Mutating a helical minibinder against a Caulobacteraceae BLUF domain protein

The starting design was an 89-residue, four-helix minibinder, modelled against a BLUF domain-containing protein from Caulobacteraceae.

Target: MRTEVGGLEQLIYISVAKGRAESAMQMSDILDQARPNNARDGVTGALTAVNGRFLQIIEGPAARLDDLLARLAEDERHRDLEILERRQVLGRTFADWDMVSPRLMPAEVNKLAVLLDEDRRDLDAYAPVFLDALARQSAVLDDSRSPSSSLPEGGASRSDGAGGASK

Starting design: SKLRYALYLAYLIYKAAEEGDEKIYYRAGDEGDRILKEAYKEAEEEGFSEEELEILEDASSNMFAAGTTMEQMEEFMKKYRKPVEEAVQ

Folding the sequences together gives this model.
């Protein structure tokens, strides 16, 4: 009954990353920690950083989002957490991902930065940027399993002995 | 080495971002993520400064999210241009 009554909620927040908390390796650690917990709790979402700020959309049962927000408030990797919008929804936007960080092209990062500079608070202004990037990334990476998946060659090679003979 | 490979990938990501080539951008970024920890360790052993390590990390994965600018990337790549140019040739 709680999932029916509390329903599915979405929220978007922004925070200020401390030190190098938004670095690629620390982001990887954040995602690795988030995914098992999110899978257990029925939480899905997307996370990125823009100009030293974390920007995250998360969705799931209200009580689980409350628990996650409480943990985020105590997390030393960021400060000044601000919820831009929180709402009840009928369906998930990021259903396929316990947590994902889309690879953004420069234009997409700039779009998010502009939205933040304009003080846009509505989740629907941000979510399409994440979804479009994820769709393009998925299409490109799925095709990378084909015979034409190699990057432009420039002498880079693996140093594993088995791979060294491919010249 | 993983460091040399990461520098090559950073070049590809930089050029792909400049040219809007999403295919190279996503593929090079994905590969950079895969090798980043090893490349970072090699860079530390080679004596990269803290700033250089930060730029390498950002360039190999998601440089625009971490705030590294194209100008910073270009200056960084200038120091390591020869290995990258040989990799492109």
């Amino acid at each position: 009954m709680r999932t029916e009554v509390g329903g599915l909620e979405q929220l978007i927040y922004i925070s200020v990353a401390k030190g190098r908390a938004e670095s690629a390796m620390q982001m990887s650690d954040i995602l690795d920690q988030a995914r098992p917990n999110n899978a257990r709790d029925g939480v899905t979402g997307a996370l990125t950083a823009v100009n030293g700020r974390f920007l995250q959309i998360i969705e799931g049962p209200a009580a689980r989002l409350d628990d996650l927000l409480a943990r985020l408030a105590e997390d030393e990797r960021h400060r000044d957490l601000e919820i831009l919008e929180r709402r009840q929804v009928l369906g998930r936007t990021f259903a396929d991902w316990d947590m994902v960080s889309p690879r953004l092209m420069p234009a997409e990062v700039n779009k998010l930065a502009v939205l933040l500079d304009e003080d846009r608070r509505d989740l629907d202004a941000y979510a399409p940027v994440f979804l479009d990037a994820l769709a393009r990334q998925s299409a490109v990476l799925d095709d990378s399993r084909s015979p034409s998946s190699s990057l432009p060659e420039g002498g880079a090679s693996r140093s594993d002995g088995a791979g060294g003979a491919s010249k | 080495s993983k460091l040399r490979y990461a520098l090559y990938l950073a070049y590809l990501i930089y050029k792909a971002a400049e040219e809007g080539d999403e295919k190279i951008y996503y593929r090079a970024g994905d590969e950079g993520d895969r090798i980043l920890k090893e490349a970072y360790k090699e860079a530390e052993e080679e004596g990269f400064s803290e700033e250089e390590l930060e730029i390498l990390e950002d360039a190999s994965s998601n440089m625009f999210a971490a705030g590294t600018t194209m100008e910073q990337m270009e200056e960084f790549m200038k120091k390591y241009r020869k290995p990258v140019e040989e990799a492109v040739q």

Binder helix 2 lay across the target's Arg103–Met105 loop and Arg136–Ser144 stretch. Helix 3 met target Arg20–Met25, and helix 1 reached target Leu151–Ala156. All structures here are predictions, and every verdict on binding was computed rather than measured.

Each design was built on the running best, and its mutations were kept only if it scored higher. Mutated residues are the binder's, and the partners they touch are the target's.

1. Serine 60 to glutamine and alanine 66 to proline. Ser60 had no steady partner, and Ala66 grazed Glu22. The design scored far above the start and became the running best. In a shifted pose, Gln60 hydrogen-bonded to Ser23, Ala24 and Met25, while Pro66 packed against Met27 and made a backbone hydrogen bond with Leu104. Proline may have stiffened its loop usefully, though neither mutation was tested alone.

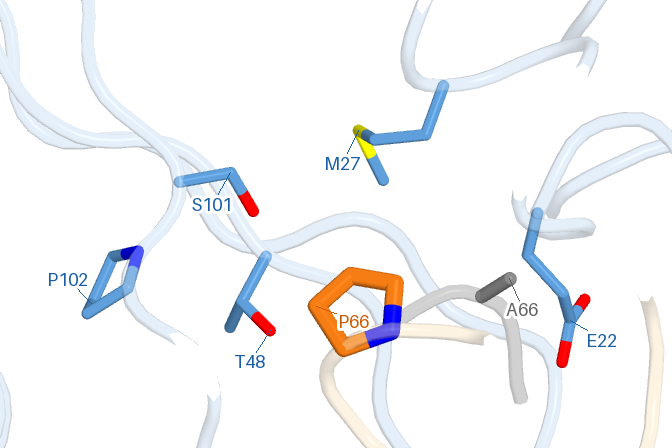
Alanine 66 to proline near target Glu22, Met27 and Pro102, old binder overlaid on the new pose, with the old side chain gray, the new orange and target residues blue. Only one of the repeated predictions is pictured each time, with dashes for its possible hydrogen bonds; the text follows the consensus of the predictions, so the two can differ.

2. Lysine 23 to glutamate and arginine 34 to isoleucine. Lys23 rested on Val140, and Arg34 had no regular contact. This pair scored below the running best. Glu23 only skimmed Val140, Ile34 found no partner, and the pose moved. Removing two positive charges may have mattered, but the contacts gave no clear cause.

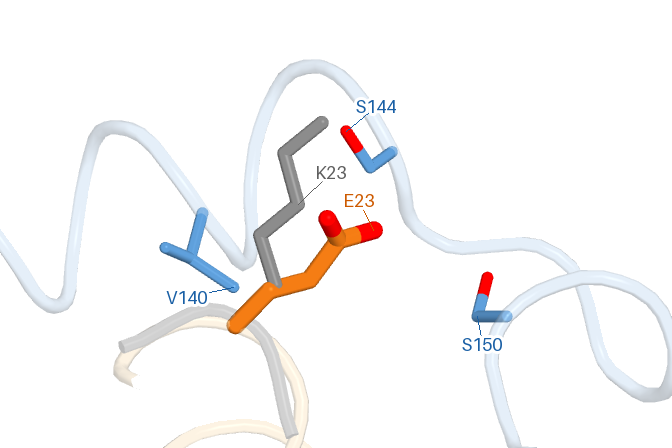
Lysine 23 to glutamate, with target Val140, Ser144 and Ser150.

3. Leucine 9 to alanine and tyrosine 26 to phenylalanine. Leu9 brushed Leu151, while Tyr26 lay against Arg103, Met105, Arg136, Gln137 and Val140. The result fell below the running best. Phe26 kept those partners, but the pose shifted and binder Tyr8 lost Gly154. Shrinking Leu9 may have weakened the support for helix 1.

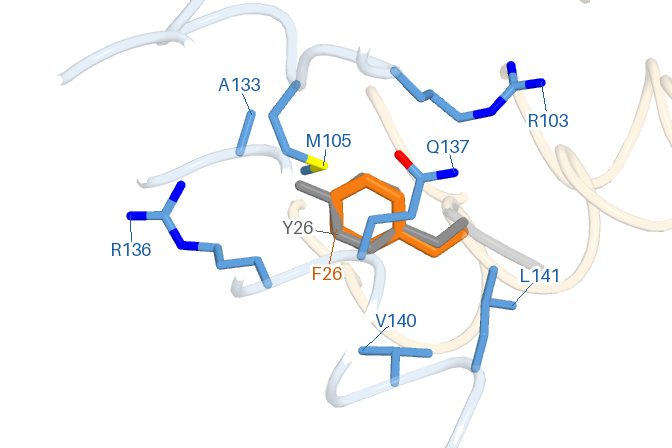
Tyrosine 26 to phenylalanine, with target Arg103, Met105 and Gln137.

4. Glutamate 31 to leucine and glutamate 57 to glutamine. Glu31 packed against Leu151, and Glu57 bonded to Arg20 through its backbone. The design scored level with the running best. Leu31 lost its contact, while Gln57 kept the backbone bond, which needs no side-chain charge.

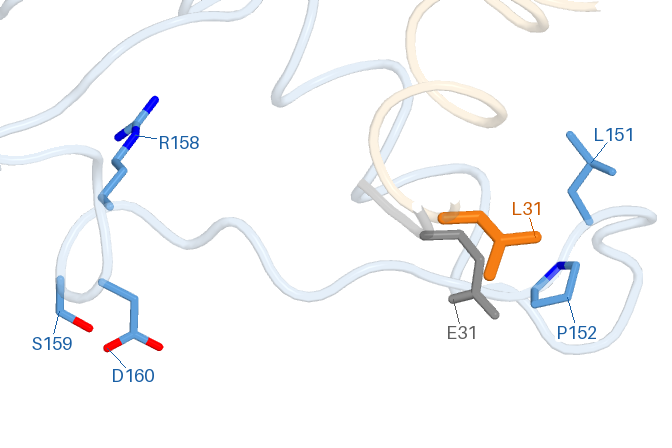
Glutamate 31 to leucine, with target Leu151 and Pro152.

5. Tyrosine 26 to isoleucine and aspartate 58 to glutamate. Tyr26 spanned the Arg103 loop and the Arg136 helix, and Asp58 formed a salt bridge with Arg20. The score barely moved. Ile26 gave up Arg103 and Met105 but added Leu141, and Glu58 kept the bridge. Aliphatic packing apparently could stand in for the ring.

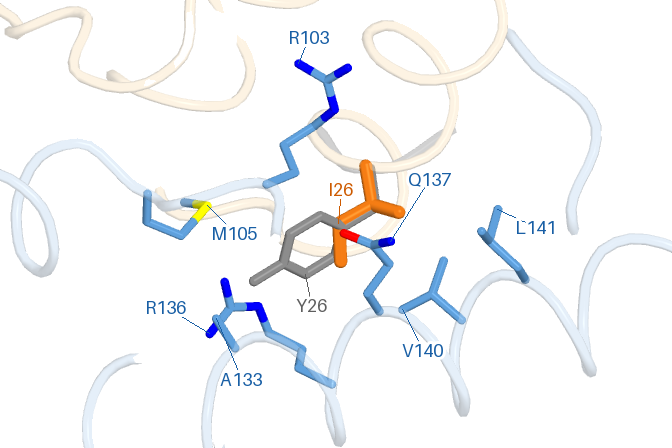
Tyrosine 26 to isoleucine, with target Gln137, Val140 and Leu141.

6. Leucine 12 to tryptophan, tyrosine 26 to aspartate, arginine 27 to phenylalanine and alanine 87 to glutamine. Leu12 touched Pro152, Tyr26 and Arg27 shared Val140, and Ala87 grazed Gly155 and Ala156. This scored far below the running best, and no reliable pose emerged. A short, charged aspartate plausibly suited the Met105 and Val140 patch poorly, but any of the four could have contributed.

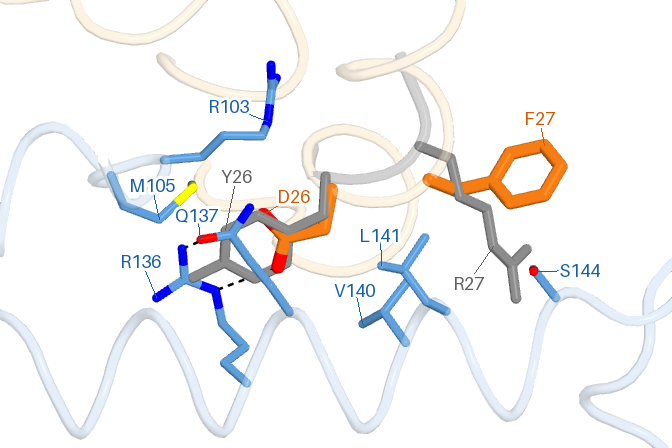
Tyrosine 26 to aspartate and arginine 27 to phenylalanine, with target Met105, Val140 and Ser144.

7. Lysine 23 to glutamate, tyrosines 25 and 40 to phenylalanine, and phenylalanine 64 to tyrosine. Lys23 touched Val140, Tyr25 covered Arg103–Pro106 and hydrogen-bonded to Leu104, Tyr40 met Met25, and Phe64's backbone bonded to Arg103. Together they scored about even with the running best. Both phenylalanines kept their packing, while the hydrogen bonds from positions 25 and 64 disappeared, suggesting that the rings mattered more. Glu23 was tolerated here, which points toward Ile34 in design 2.

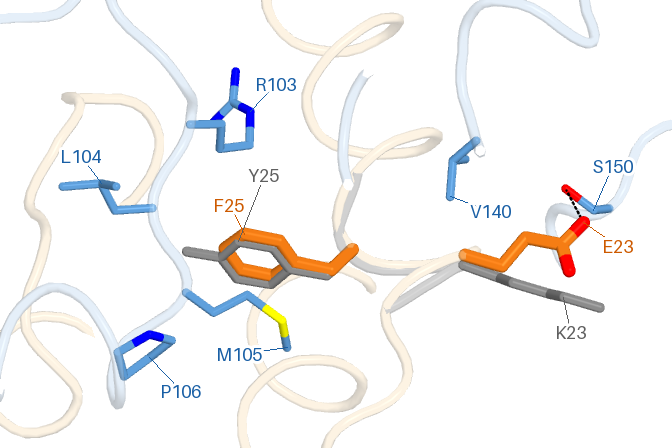
Tyrosine 25 to phenylalanine and lysine 23 to glutamate, with target Arg103–Pro106 and Val140.

8. Arginine 4 to leucine, glutamate 22 to phenylalanine, glutamate 31 to tyrosine and lysine 37 to valine. Arg4 skimmed Gly155 and Ala156, Glu22 paired with Arg136 beside Met105, Glu31 touched Leu151, and Lys37 touched Met25. The design landed far below the running best. Its placement was too uncertain to read contacts from. Replacing four charges with hydrophobic groups may have disturbed either the fold or the fit.

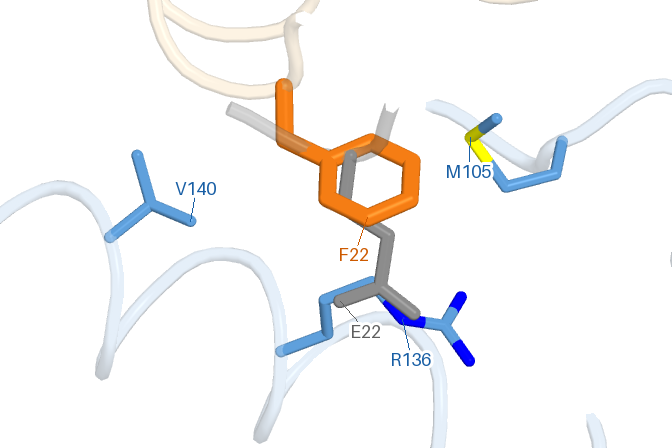
Glutamate 22 to phenylalanine, with target Met105, Arg136 and Val140.

9. Arginine 34 to glutamate and glutamate 57 to tyrosine. Arg34 had no lasting partner, and Glu57 held its backbone bond to Arg20. These scored far below the running best. Glu34 gained a salt bridge with Arg158 and Tyr57 spread over Arg20–Ser23, but the binder shifted and its Leu12 and Ile24 left Pro152. The bulky ring may have displaced more than it added.

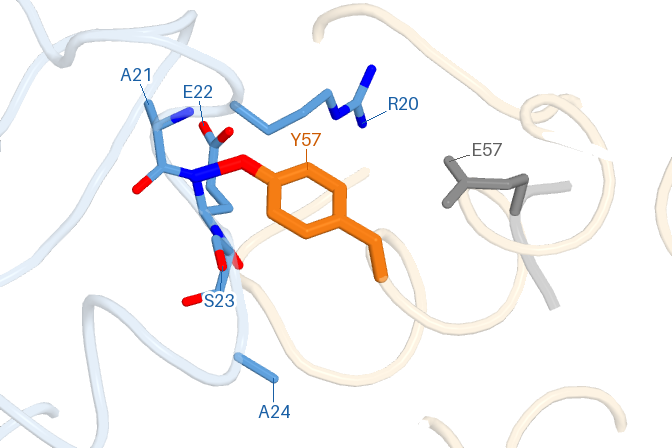
Glutamate 57 to tyrosine beside target Arg20–Ala24, old binder overlaid on the new pose.

10. Arginine 27 to threonine, alanine 28 to isoleucine, isoleucine 35 to leucine and glycine 67 to isoleucine. Arg27 reached Val140, Ser144, Ser150 and Leu151. Ala28 grazed Leu151, Ile35 had no steady contact, and Gly67 sat near Thr48, Ala49 and Val109. The score dropped far below the running best. Thr27 merely brushed Leu141, the other three had no partners, and binder Tyr8 lost its hydrogen bonds as the pose moved. Lost reach at 27 and crowding at 28 or 67 are plausible causes.

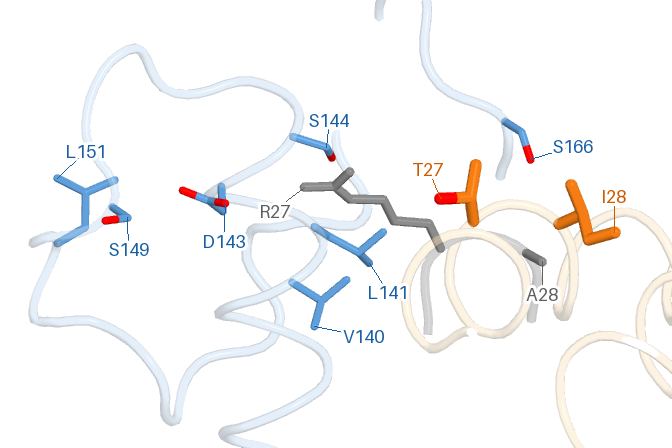
Arginine 27 to threonine and alanine 28 to isoleucine, with target Val140, Leu141 and Leu151.

11. Glutamine 60 to serine, serine 61 to leucine, and threonines 68 and 69 to serine. Gln60 bonded to Ser23–Met25, Ser61 bonded to Arg20, and both threonines lightly touched Val109. Scoring above the running best, this design replaced it. Ser60 kept bonds to Ala24 and Met25, so glutamine was not needed for those. Leu61 packed along Arg20, Glu22 and Ser23, and binder Leu36 regained Met25. The extra packing may have helped, though no mutation was isolated.

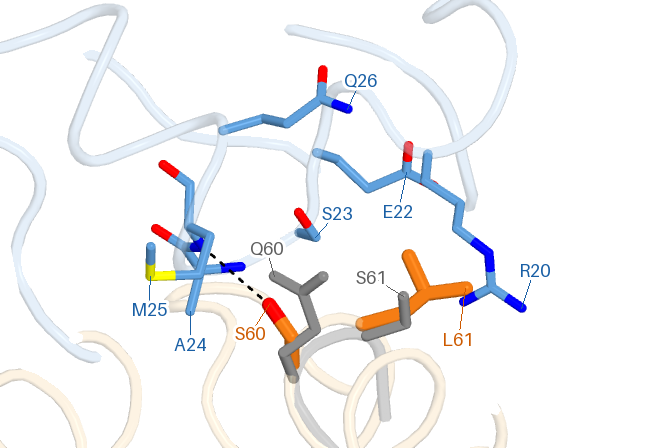
Glutamine 60 to serine and serine 61 to leucine, with target Arg20 and Glu22–Met25.

12. Leucine 9 to asparagine, alanine 28 to aspartate, glutamate 57 to arginine and phenylalanine 64 to methionine. Leu9 and Ala28 bordered Leu151, while the backbones of Glu57 and Phe64 bonded to Arg20 and Arg103, respectively. This set scored far below the new running best. The pose shifted, Arg57 moved to Met25, and the other three lost contact. Polar groups beside Leu151 and a positive charge near Arg20 were both likely liabilities.

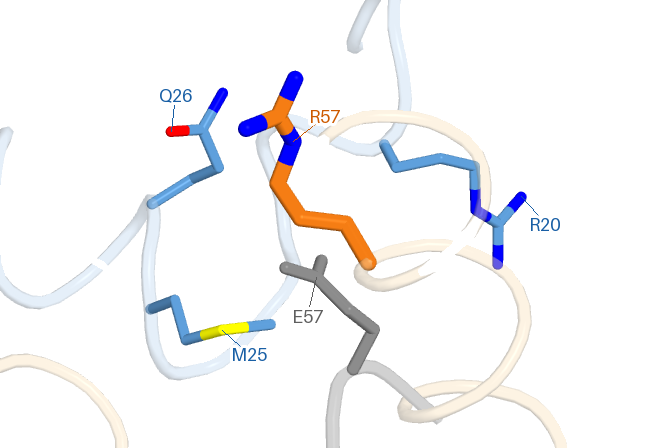
Glutamate 57 to arginine, with target Arg20, Met25 and Gln26.

13. Glutamate 18 to lysine, glutamate 22 to leucine, leucine 61 to serine and serine 68 to threonine. Glu18 had no steady partner, Glu22 bridged to Arg136, Leu61 lay along Arg20–Ser23, and Ser68 skimmed Val109. The design roughly tied the running best. Leu22 packed against Met105, Arg136 and Val140, perhaps offsetting the lost salt bridge. Ser61 bonded to Arg20 again, so Leu61 appeared replaceable in this combination.

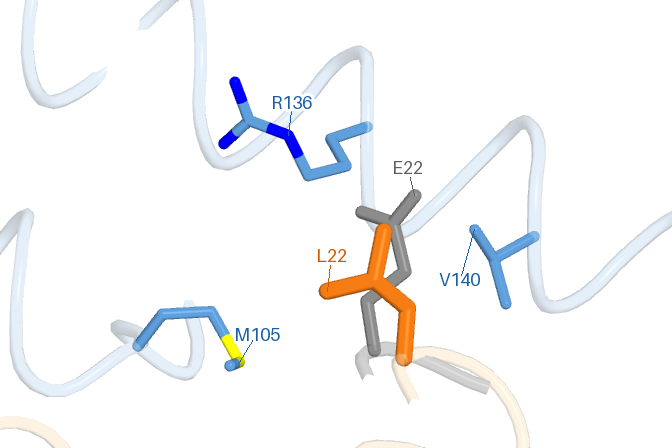
Glutamate 22 to leucine, with target Met105, Arg136 and Val140.

14. Serine 1 to asparagine, lysine 23 to phenylalanine, glutamate 57 to asparagine and valine 88 to leucine. Ser1 and Glu57 made backbone bonds to Gly161 and Arg20, respectively, while Lys23 grazed Val140 and Val88 grazed Gly155. The score was essentially unchanged. Asn57 kept its bond, Phe23 stayed peripheral, and both terminal contacts vanished, suggesting they contributed little.

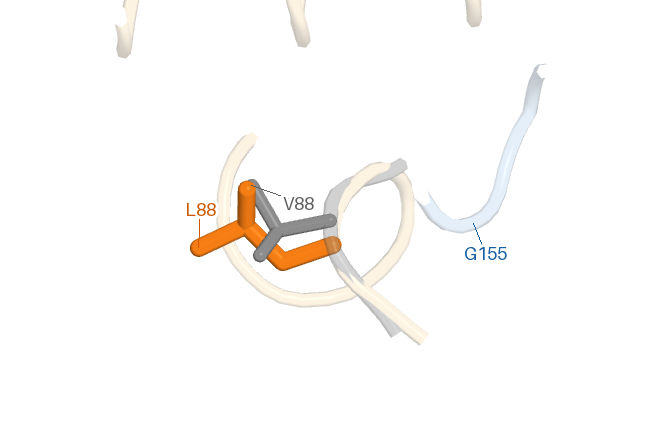
Valine 88 to leucine, with target Gly155.

15. Tyrosine 8 to phenylalanine and arginine 27 to lysine. Tyr8 hydrogen-bonded to the backbone of Pro152 and Gly154, and Arg27 stretched from Val140 to Leu151. This pair scored on a par with the running best. Phe8 lost those bonds but packed on Glu153, Gly154 and Arg158. Lys27 retained most contacts and bonded to Ser149, probably because it is also long and positive.

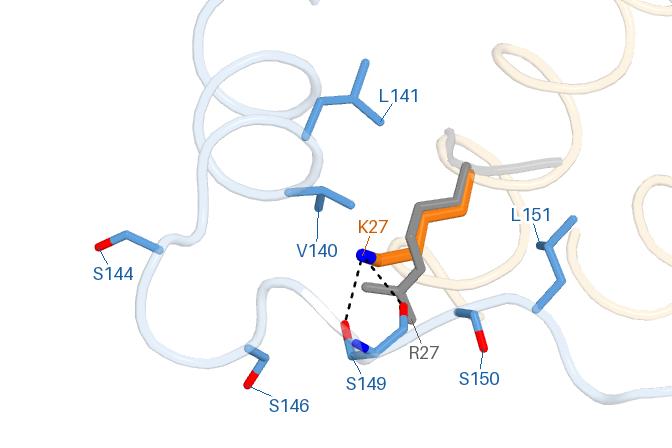
Arginine 27 to lysine, with target Val140, Ser149 and Leu151.

16. Tyrosine 8 to lysine, lysine 23 to leucine, tyrosine 26 to histidine and glutamate 57 to aspartate. Tyr8 held the Pro152–Ala156 stretch, Lys23 brushed Val140, Tyr26 filled its broad patch, and Glu57 bonded to Arg20. No clear change in score followed. In a shifted pose, Lys8 lost contact, His26 kept only Arg103 and Gln137, and Asp57 stayed by Arg20. Leu23 packed on Val140 and Ser144, possibly compensating.

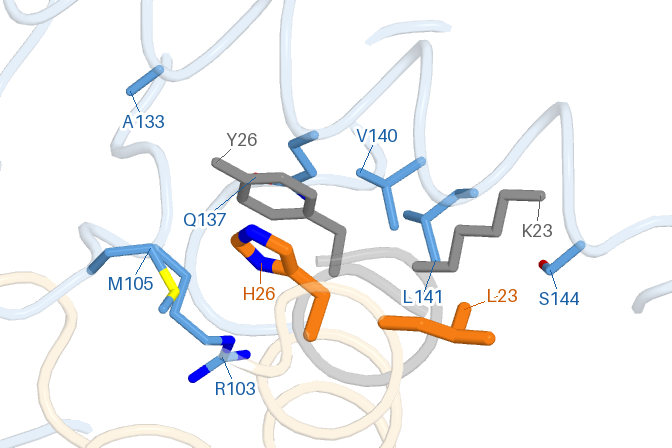
Tyrosine 26 to histidine and lysine 23 to leucine, with target Arg103, Gln137 and Val140.

17. Aspartate 30 to glutamate, glutamate 57 to threonine, serine 60 to asparagine and glutamine 89 to asparagine. Asp30 touched Leu141, Glu57 bonded to Arg20, Ser60 bonded to Ala24 and Met25, and Gln89 skimmed Gly155. The design scored alongside the running best. All those contacts survived, probably because the replacements stayed polar and modest in size. Asn60 added a bond to Ser23 without evident benefit.

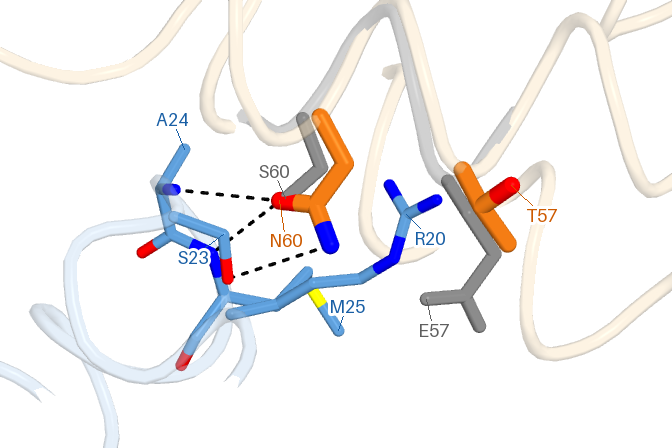
Serine 60 to asparagine and glutamate 57 to threonine, with target Arg20 and Ser23–Met25.

18. Glutamate 22 to arginine, glutamate 57 to glutamine, phenylalanine 64 to methionine and glycine 67 to glutamate. Glu22 paired with Arg136, Glu57 and Phe64 made backbone bonds to Arg20 and Arg103, and Gly67 sat close to Thr48–Val50. The result came in far below the running best. Arg22 found Glu108 but put a like charge beside Arg136, both backbone bonds were lost, and Glu67 pressed on Ala49. Repulsion, the missing ring or the lost glycine could each have contributed.

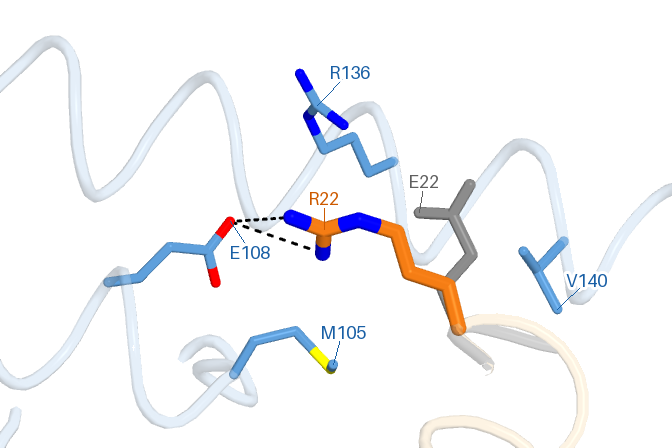
Glutamate 22 to arginine, with target Met105, Glu108 and Arg136.

Design 11 was the best overall, scoring far above the start with a confidently predicted interface. Its net mutations were serine 61 to leucine, alanine 66 to proline, and threonines 68 and 69 to serine.

Final design: SKLRYALYLAYLIYKAAEEGDEKIYYRAGDEGDRILKEAYKEAEEEGFSEEELEILEDASLNMFAPGSSMEQMEEFMKKYRKPVEEAVQ

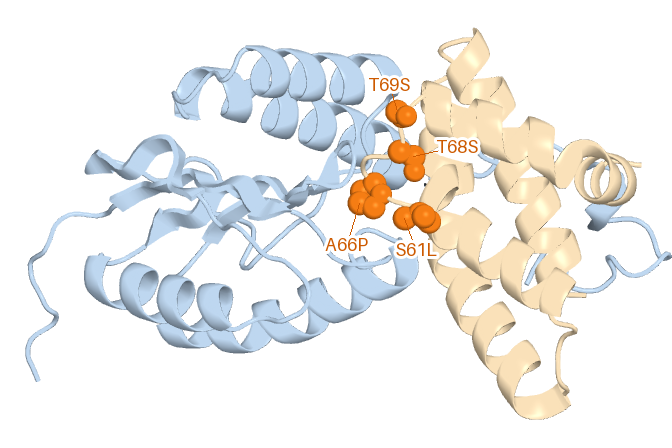
The final complex, target pale blue and binder pale orange, with side chains that differ from the start as orange spheres.

On binder helix 2, the predictions favor a ring at 25 against target Arg103–Pro106 and a sizeable, uncharged side chain at 26, where tyrosine, isoleucine and histidine all served. They favor a long, positive residue at 27 reaching toward target Leu151, and glutamate or leucine at 22 beside target Arg136.

Along the target's Arg20–Met27 edge, they favor modest polar or acidic residues at binder 57, an acid at 58, a hydrogen-bonding residue at 60 and proline at 66. Leucine at 61 belonged to the best design without proving essential.

The predictions lean against arginine at binder 22 or 57, tyrosine at 57, aspartate at 26 and methionine in place of the ring at 64. They also lean against enlarging binder Ala28 or Gly67 and replacing binder Leu9 or Arg34. Each of these warnings comes from combined mutations, so the individual blame remains an inference.